# Designing a nanobody against a bacterial pleckstrin homology domain

The target is a pleckstrin homology domain-containing protein from Bacillaceae.

Target sequence: MRFIAQHPYIKVSRQIKWTEQKIIEEELSLILYEDRIETQFHVHYIRDVWDVSYKSTSAGTGLLYLHTRSGVNAFYVKQNPSQFIDHFIKIKASL

Starting nanobody, numbered sequentially along the chain: EVQLVESGGGVVQPGGSLRLSCVASRIPYVILVMAWYRQTPGNQRDWLATIDIDGDTNYADSVKGRFTVSRDNAKNTVYLQMNSLRPEDTALYYCRDAVNDYWGQGTLVTVSS

Computed backbone of the complex, before any changes:
């Protein structure tokens, strides 16, 4: 494993099982490598990521943003991603 | 299961305005981050704007100052106010739940004389 850092994020979905609706929270990982950030279904090359930022909303949720050439990608996080962001900043500064 | 439905597209003259709506239905939660995109034939979808649950916004440089995103959390609806429209704004406009990656079907905006 050659990853630099990782941080958990939550994907929220709806499941209908028999006659009831359930909110399903699936825990996934953002994985930082020297050249990219990997998510469940996407790869974001560091050269295309302008910034990574974090906001705690008034609803008590955490949002991690990837500011990329193709737009803003948002991730629901339950822990402050400051260490992940610090690692990203160091990688970005060395380019 | 989750449905995002855009509306408000149409034909407008250069310099005109349109207001797009995106209604989210069949969701047991308030959408944390909603985004607007647009697409022309043969091209990738272009990000335009993002709004979070607190109303904090970000805009692409190409639309900053002309487009305004807003939301009504009670209706689970997000709006895109488009002013000073130009022919290059002609596109299919999509809303997206950016956290959970759900897309609407799109609404067509045509800016032509």
């Amino acid at each position: 494993m050659r990853f630099i850092a990782q941080h958990p994020y939550i994907k929220v979905s709806r499941q209908i099982k028999w006659t009831e609706q359930k909110i399903i929270e699936e825990e996934l990982s953002l994985i930082l490598y020297e050249d990219r950030i990997e998510t469940q279904f996407h790869v974001h090359y560091i050269r295309d990521v302008w910034d990574v930022s974090y906001k705690s909303t008034s609803a008590g949720t955490g949002l991690l943003y990837l500011h990329t050439r193709s737009g803003v990608n948002a991730f629901y996080v339950k822990q402050n991603p400051s260490q992940f962001i610090d690692h990203f900043i160091k990688i970005k500064a060395s380019l | 299961e989750v449905q995002l439905v855009e509306s408000g597209g149409g034909v407008v003259q250069p310099g005109g305005s349109l207001r797009l709506s995106c209604v989210a239905s069949r969701i047991p939660y308030v959408i944390l981050v909603m985004a607007w995109y647009r697409q022309t034939p043969g091209n990738q979808r272009d990000w335009l704007a993002t709004i979070d649950i607190d109303g904090d916004t970000n805009y692409a440089d190409s639309v900053k100052g002309r487009f305004t995103v807003s939301r009504d959390n009670a209706k689970n609806t997000v709006y895109l106010q488009m002013n000073s429209l130009r022919p290059e704004d002609t596109a299919l406009y999509y809303c997206r739940d950016a956290v959970n990656d759900y897309w609407g079907q799109g609404t067509l905006v045509t800016v032509s004389s």

All structures and binding effects described here come from computation, not from laboratory measurement.

## The CDR2 aspartates and CDR1

Would the Asp52Gln + Tyr102Phe variant be preferred over the starting design for engaging the target?

Prediction: No, the starting design binds far better. Binder Asp52, in CDR2, forms a salt bridge with target Lys55, while Tyr102, in CDR3, only grazes target Val12 and Ser13. The variant has no reliable pose. Neutral glutamine cannot preserve the charge pairing, which is a plausible cause, but the two mutations are not separated here.

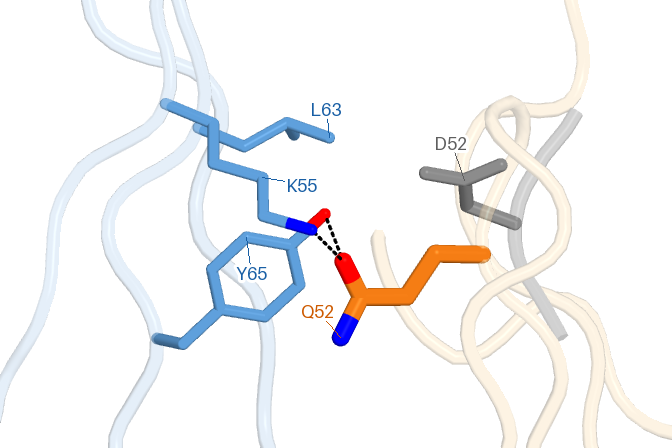
The Asp52Gln site with target Lys55, Leu63 and Tyr65, showing the old side chain in gray, the new one in orange and target residues in blue. The close-ups each come from a single predicted structure, whose polar contacts are dashed; the text follows the consensus of the predictions, so the two can differ.

Should the Asp54Glu variant bind worse than the current lead, which is still the starting design?

Prediction: Yes, far worse. Binder Asp54, in CDR2, rests against target Lys55 and Thr57, forms a salt bridge with the lysine, and hydrogen-bonds to both the backbone and side chain of target Ser58. Glutamate keeps the Lys55 contacts but loses the others, and neighbouring binder Ile53 also leaves Thr57. Charge alone seems insufficient: one extra methylene probably puts the carboxylate out of position.

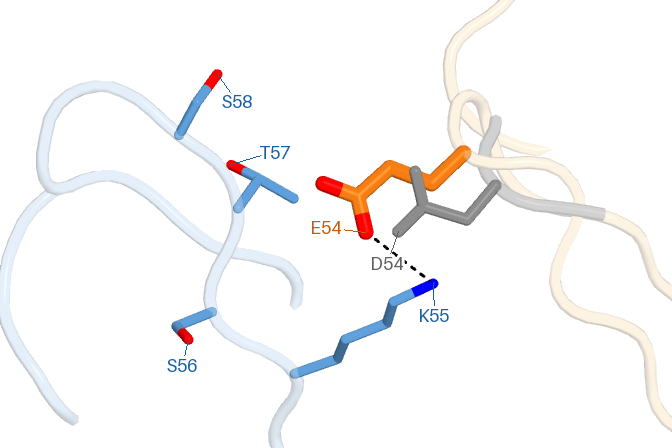
Asp54Glu beside target Lys55, Ser56, Thr57 and Ser58.

Could Arg26Leu + Asp54Leu give the binder a tighter hold on the target?

Prediction: No, a looser hold. In CDR1, Leu26 gains packing and a backbone hydrogen bond with target Arg14, which the arginine hardly reaches. Leu54 touches only target Lys55, giving up the salt bridge and the Ser58 hydrogen bonds. The CDR1 gains may offset some of that loss, though neither mutation is tested alone.

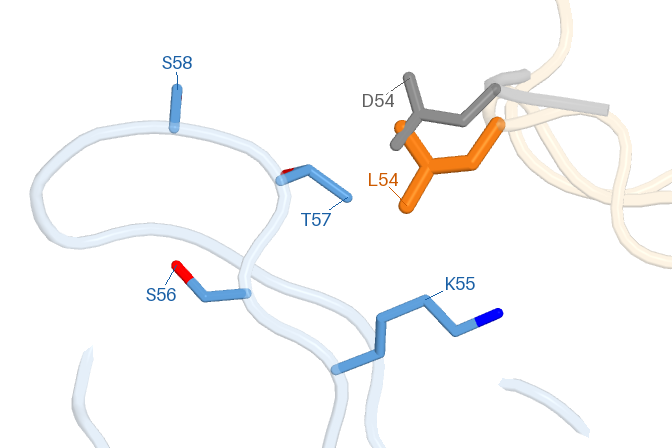
Asp54Leu with target residues Lys55 through Ser58.

What does Leu32Gln do to the strength of the complex?

Prediction: It weakens it greatly. Binder Leu32, in CDR1, nestles against target Thr61, Leu63 and Tyr76, a largely nonpolar patch. With glutamine, no dependable pose emerges. The side chains are similar in size, so the likely problem is placing an amide where it must shed water without finding good hydrogen-bond partners.

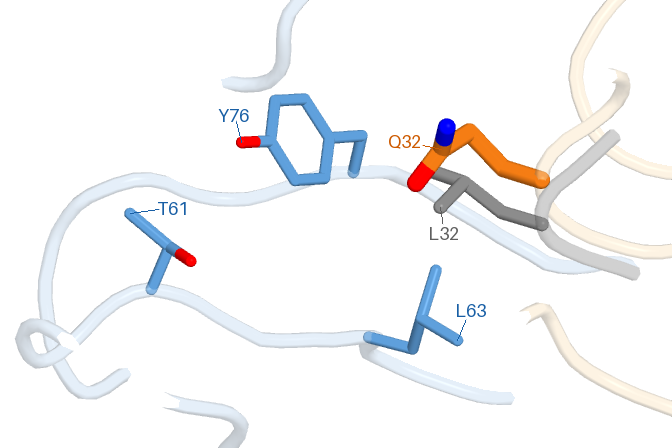
Leu32Gln among target Thr61, Leu63 and Tyr76.

## Around the target strand from Lys11 to Arg14

Would Asp56Ile + Tyr102Phe help or hurt the interaction?

Prediction: Neither, really. In CDR2, Ile56 gives up a salt bridge and only brushes target Lys55. Phe102 now lies against target Val12, Ser13 and Arg14, and binder Val2 and Asp101 pick up contacts nearby. Gains and losses may cancel, or both may be small. The phenylalanine is tolerated here, which casts more suspicion on Asp52Gln in the first variant. The lead is unchanged.

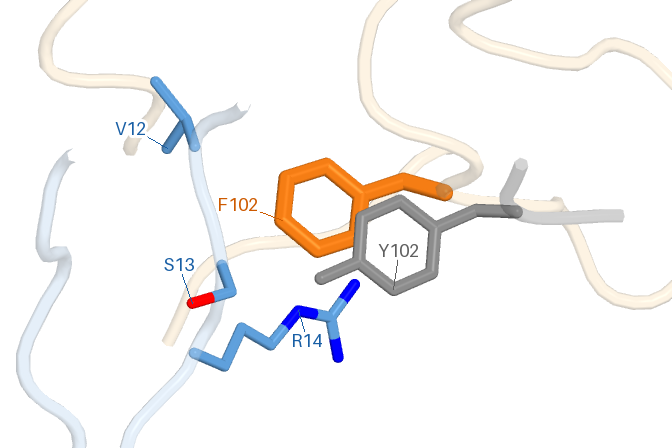
Tyr102Phe alongside target Val12, Ser13 and Arg14.

Would Pro28Ile + Ala98Ile be favored over the current lead?

Prediction: Yes, it binds better. In CDR1, Ile28 keeps the proline's contacts with target Arg14, Gln21 and Ile23 and adds Lys22. In CDR3, Ala98 scarcely meets target Ala74, whereas Ile98 packs against both Asn73 and Ala74. Larger nonpolar side chains plausibly fill spare room along these strands, although the credit cannot be divided. Both mutations carry forward in the new lead.

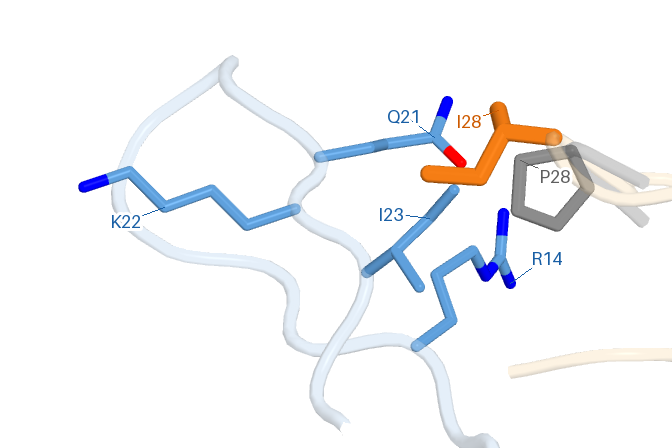
Pro28Ile with target Arg14, Gln21, Lys22 and Ile23.

Should we expect Asn100Gln to bind worse than the current lead?

Prediction: Yes, worse. Binder Asn100, in CDR3, touches target Val12 and hydrogen-bonds to its backbone. Glutamine keeps the touch but loses the bond, while binder Tyr29 slips off Val12 and binder Val99 off target Tyr76. A backbone partner has little freedom to move, so the longer amide probably overshoots it.

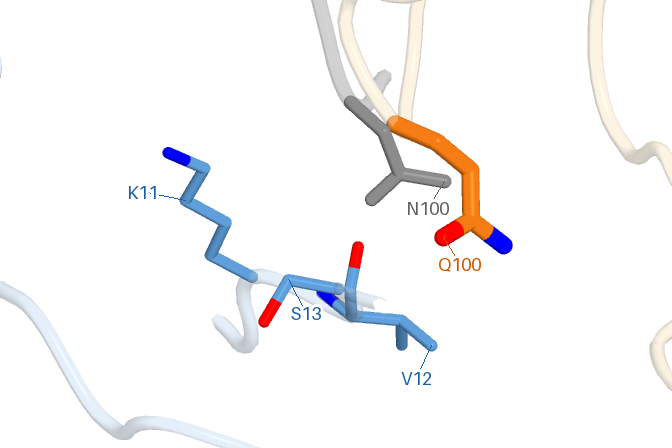
Asn100Gln near target Lys11, Val12 and Ser13.

Could Arg26Lys + Asn100Ser tighten the binder's hold?

Prediction: No, the hold stays similar. Ser100 retains the hydrogen bond to the target Val12 backbone, though not the packing. In the lead, binder Arg26 lies against the like-charged target Arg14 and makes a backbone hydrogen bond to it; Lys26 makes one to target Gln21 instead. The pair is not adopted, but it suggests that a short polar group can serve at position 100.

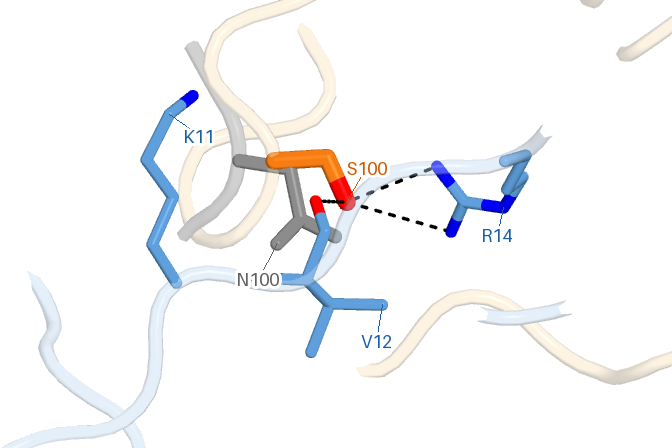
Asn100Ser with target Lys11, Val12 and Arg14.

## The target surface near Leu63 and Lys55

How does Leu32Tyr affect the strength of the complex?

Prediction: It weakens it sharply. Of the leucine's three target partners, tyrosine keeps only Tyr76, losing Thr61 and Leu63. Several contacts elsewhere go too, including binder Asn58 against target Val72. A long, flat ring apparently cannot settle where the compact, branched leucine does.

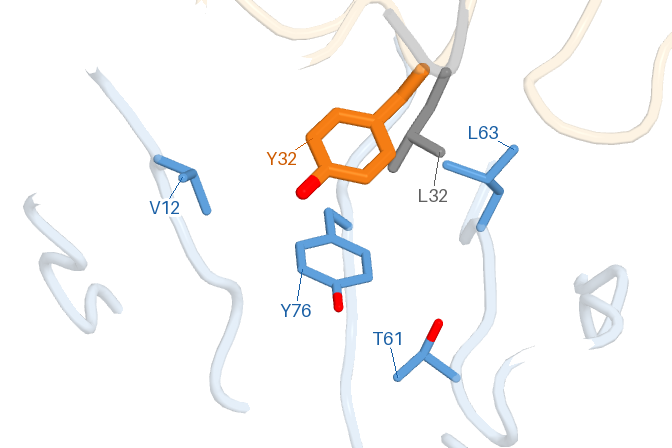
Leu32Tyr with target Val12, Thr61, Leu63 and Tyr76.

Would Leu32Thr + Asp52Tyr help or hurt?

Prediction: Hurt, and badly. The variant finds no convincing pose. Threonine is shorter and more polar than the leucine covering the target Leu63 patch. Tyrosine removes the carboxylate with which binder Asp52 pairs with target Lys55 and, in this lead, hydrogen-bonds to target Tyr65. Either change could be responsible.

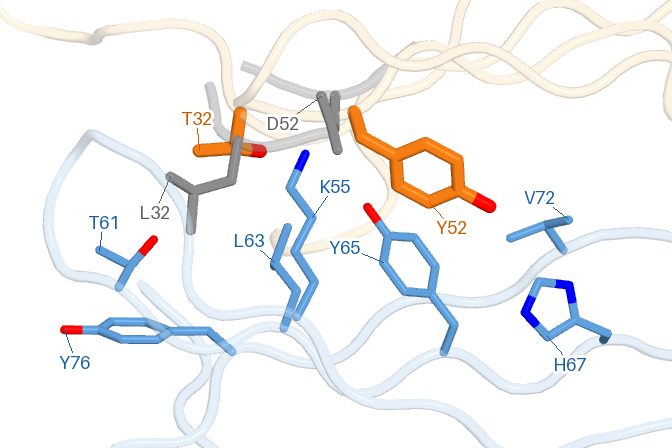
Leu32Thr + Asp52Tyr laid onto the earlier design's pose, with target Lys55, Thr61, Leu63, Tyr65 and Tyr76 among the residues drawn.

Would Asp56Arg be preferred over the current lead?

Prediction: No, the lead binds far better. Binder Asp56 is one of three CDR2 aspartates paired with target Lys55, and the arginine variant cannot be placed reliably. Since the earlier Ile56 variant gives up this salt bridge without obvious cost, repulsion between arginine and lysine is a likelier explanation than the missing bridge.

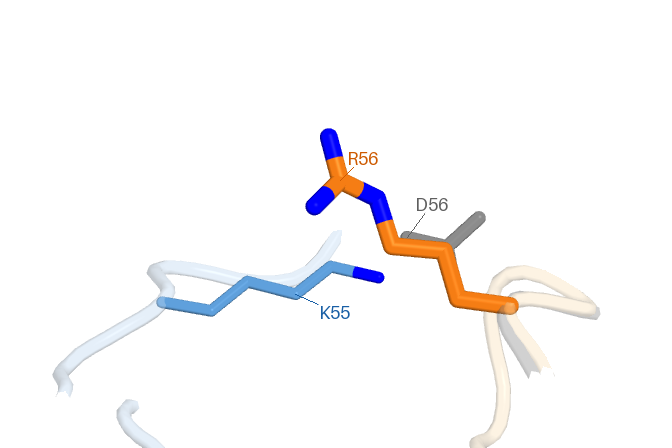
Asp56Arg laid onto the earlier design's pose beside target Lys55.

Should Asp56Tyr, then, bind worse than the current lead?

Prediction: No, about the same. Tyr56 trades the salt bridge for packing against target Lys55, whose hydrocarbon stem can support a ring. Binder Asp54 stops packing on that lysine, but the ionic pairings from Asp52 and Asp54 remain. Position 56 thus seems to accept neutral side chains while rejecting a positive one. The lead keeps its aspartate.

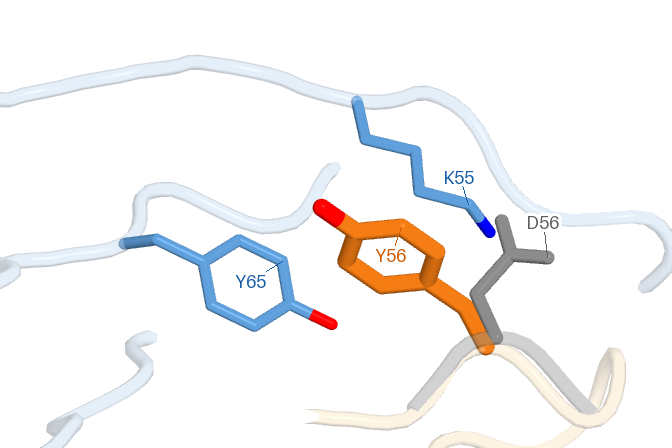
Asp56Tyr near target Lys55 and Tyr65.

## The target strand from Val72 to Tyr76 and its neighbours

Could Tyr29His + Arg96Glu give a firmer hold?

Prediction: No, a much looser one. Binder Tyr29, in CDR1, leans on target Val12, and Arg96, in CDR3, makes only glancing contact with target Asn73. No trustworthy pose remains for the variant. A smaller, more polar ring or the charge reversal could be at fault, but these modest contacts do not explain so large a drop.

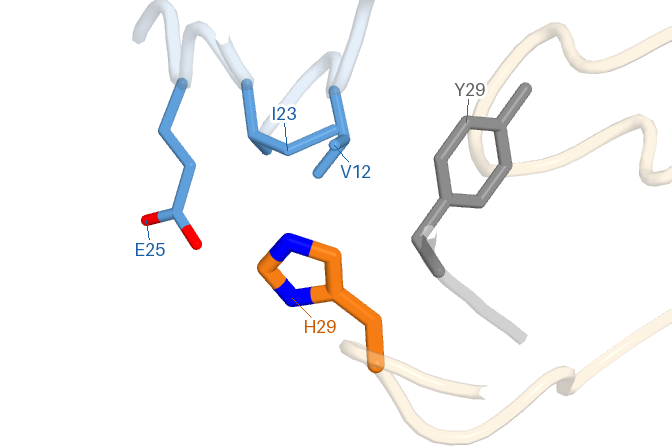
Tyr29His with target Val12, Ile23 and Glu25.

What does Ile98Val do to the complex's strength?

Prediction: Nothing notable. Valine, one carbon smaller, still packs against target Asn73 and Ala74. Binder Arg96 gains a hydrogen bond to Asn73, while binder Leu32 and Val99 lose touch with target Thr61 and Tyr76, respectively. Either branched side chain appears adequate, and isoleucine stays.

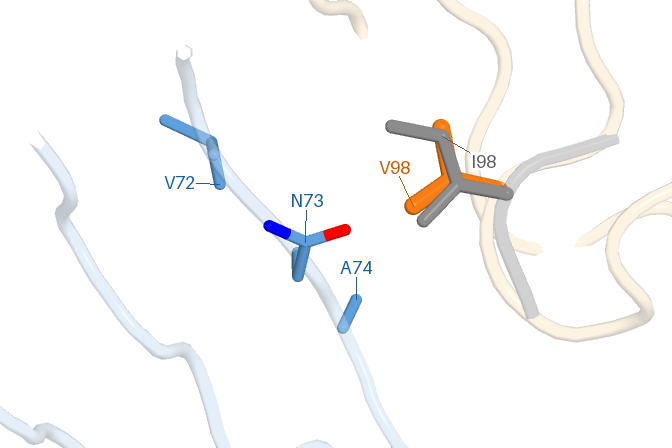
Ile98Val beside target Val72, Asn73 and Ala74.

Would Asn58Phe help or hurt the interaction with the target?

Prediction: Help. Binder Asn58, in CDR2, touches only target Val72. Phenylalanine keeps that contact and extends to target Tyr65 and His67. A broad nonpolar ring probably suits this cluster of two rings and a valine better than a small amide does. Binder Asp54 loses its packing on target Lys55 but keeps the salt bridge. This variant becomes the current lead.

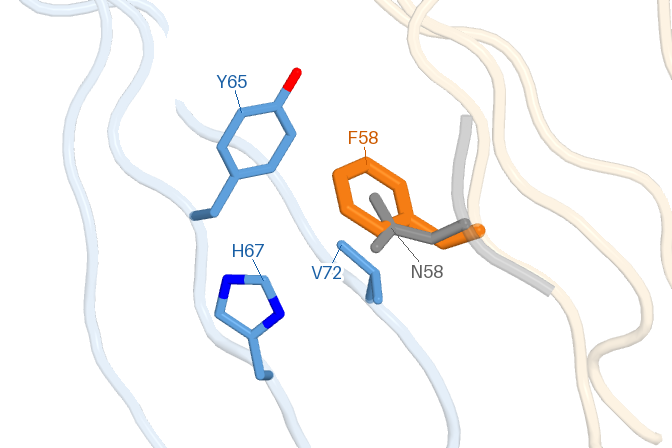
Asn58Phe with target Tyr65, His67 and Val72.

Would Leu32Trp + Phe58Ile be chosen over the current lead?

Prediction: No, the lead binds much better. Trp32 touches target Ala59 and Tyr76 but loses Leu63, as tyrosine does at this position. Ile58 only skims target His67 and Val72 and misses Tyr65. One side chain looks too bulky and the other too short, though their separate costs are unknown.

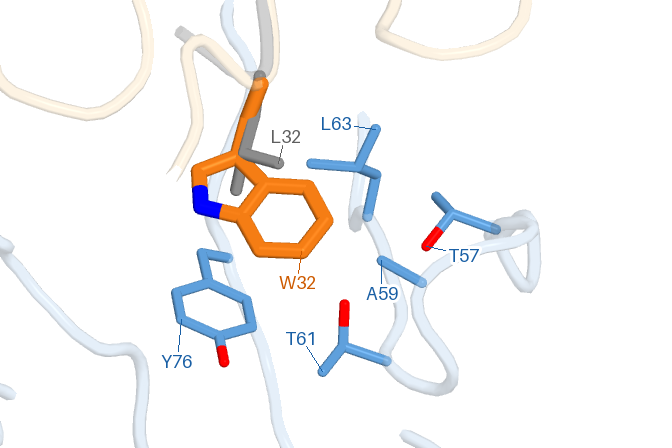
Leu32Trp with target Thr57, Ala59, Thr61, Leu63 and Tyr76.

Should the Ile53His + Asp54His variant bind worse than the current lead?

Prediction: Yes, far worse. In the lead, both CDR2 residues rest on target Thr57, and Asp54 also bonds to target Lys55 and Ser58. The double histidine variant yields no credible pose. Losing the short carboxylate fits the earlier results at position 54, but His53 may contribute too.

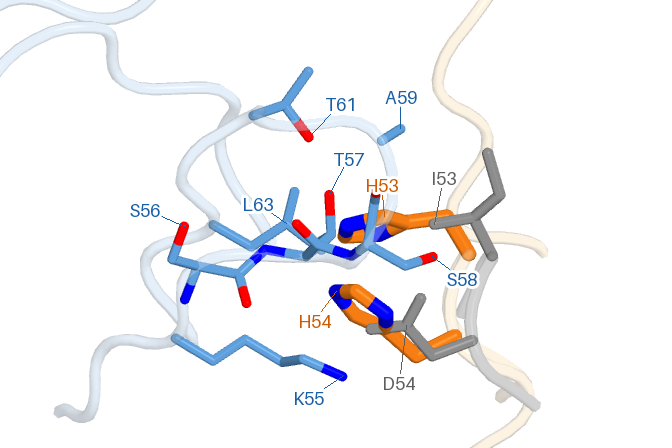
Ile53His + Asp54His laid onto the earlier design's pose, with target Lys55 through Ala59, Thr61 and Leu63.

Could Thr50Asn give the binder a tighter hold on the target?

Prediction: Yes, a tighter hold. Binder Thr50, in CDR2, hydrogen-bonds to the backbone of target Val72, and asparagine does the same. Its amide may meet that backbone at a better distance or angle, but the contacts do not reveal the reason for the gain. The mutation is kept.

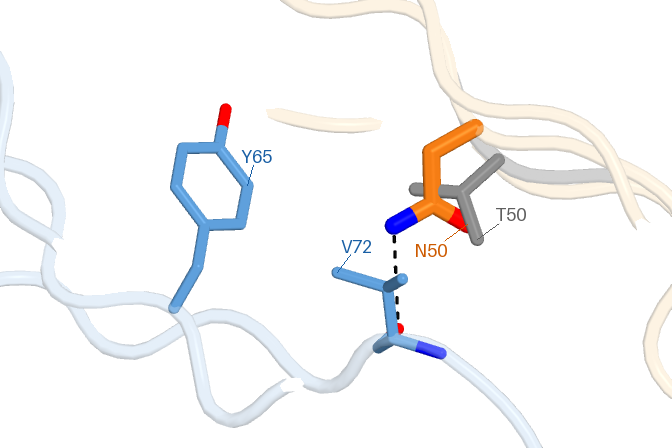
Thr50Asn near target Tyr65 and Val72.

## What the target wants from a binder

The best design carries Pro28Ile + Thr50Asn + Asn58Phe + Ala98Ile. It is predicted to bind far better than the starting nanobody, with a confidently modelled interface.

Final sequence: EVQLVESGGGVVQPGGSLRLSCVASRIIYVILVMAWYRQTPGNQRDWLANIDIDGDTFYADSVKGRFTVSRDNAKNTVYLQMNSLRPEDTALYYCRDIVNDYWGQGTLVTVSS

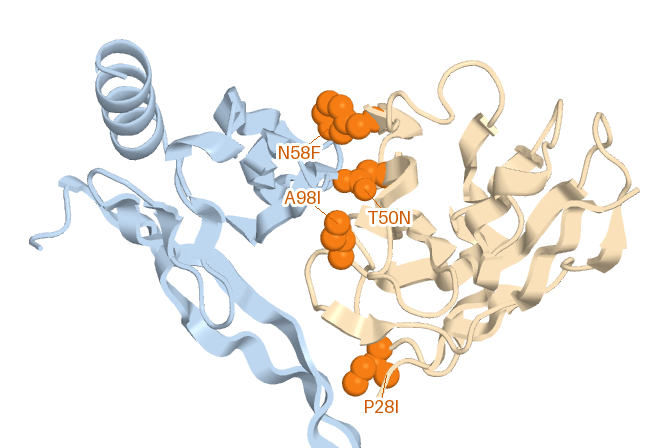
The final complex, with the target in pale blue, the binder in pale orange and side chains that differ from the start as orange spheres.

The predictions favor nonpolar side chains matched in shape to each patch. Binder position 32 wants leucine against target Thr61, Leu63 and Tyr76, and position 58 does well with phenylalanine against target Tyr65, His67 and Val72. Isoleucines at 28 and 98 help as a pair, covering the target near Ile23 and Ala74, and valine also serves at 98.

For polar contacts, the predictions favor short side chains. Binder Asp54 bridges target Lys55 and Ser58, and Asp52 looks worth preserving beside Lys55 and Tyr65, although it is never changed alone. Asparagine at binder position 50 reaches the target Val72 backbone, while asparagine, or probably serine, at 100 reaches the target Val12 backbone.

The changes to avoid, by these predictions, are polar or bulky aromatic residues at binder position 32, longer side chains at 54 and 100, and a positive charge at the otherwise tolerant position 56, next to target Lys55.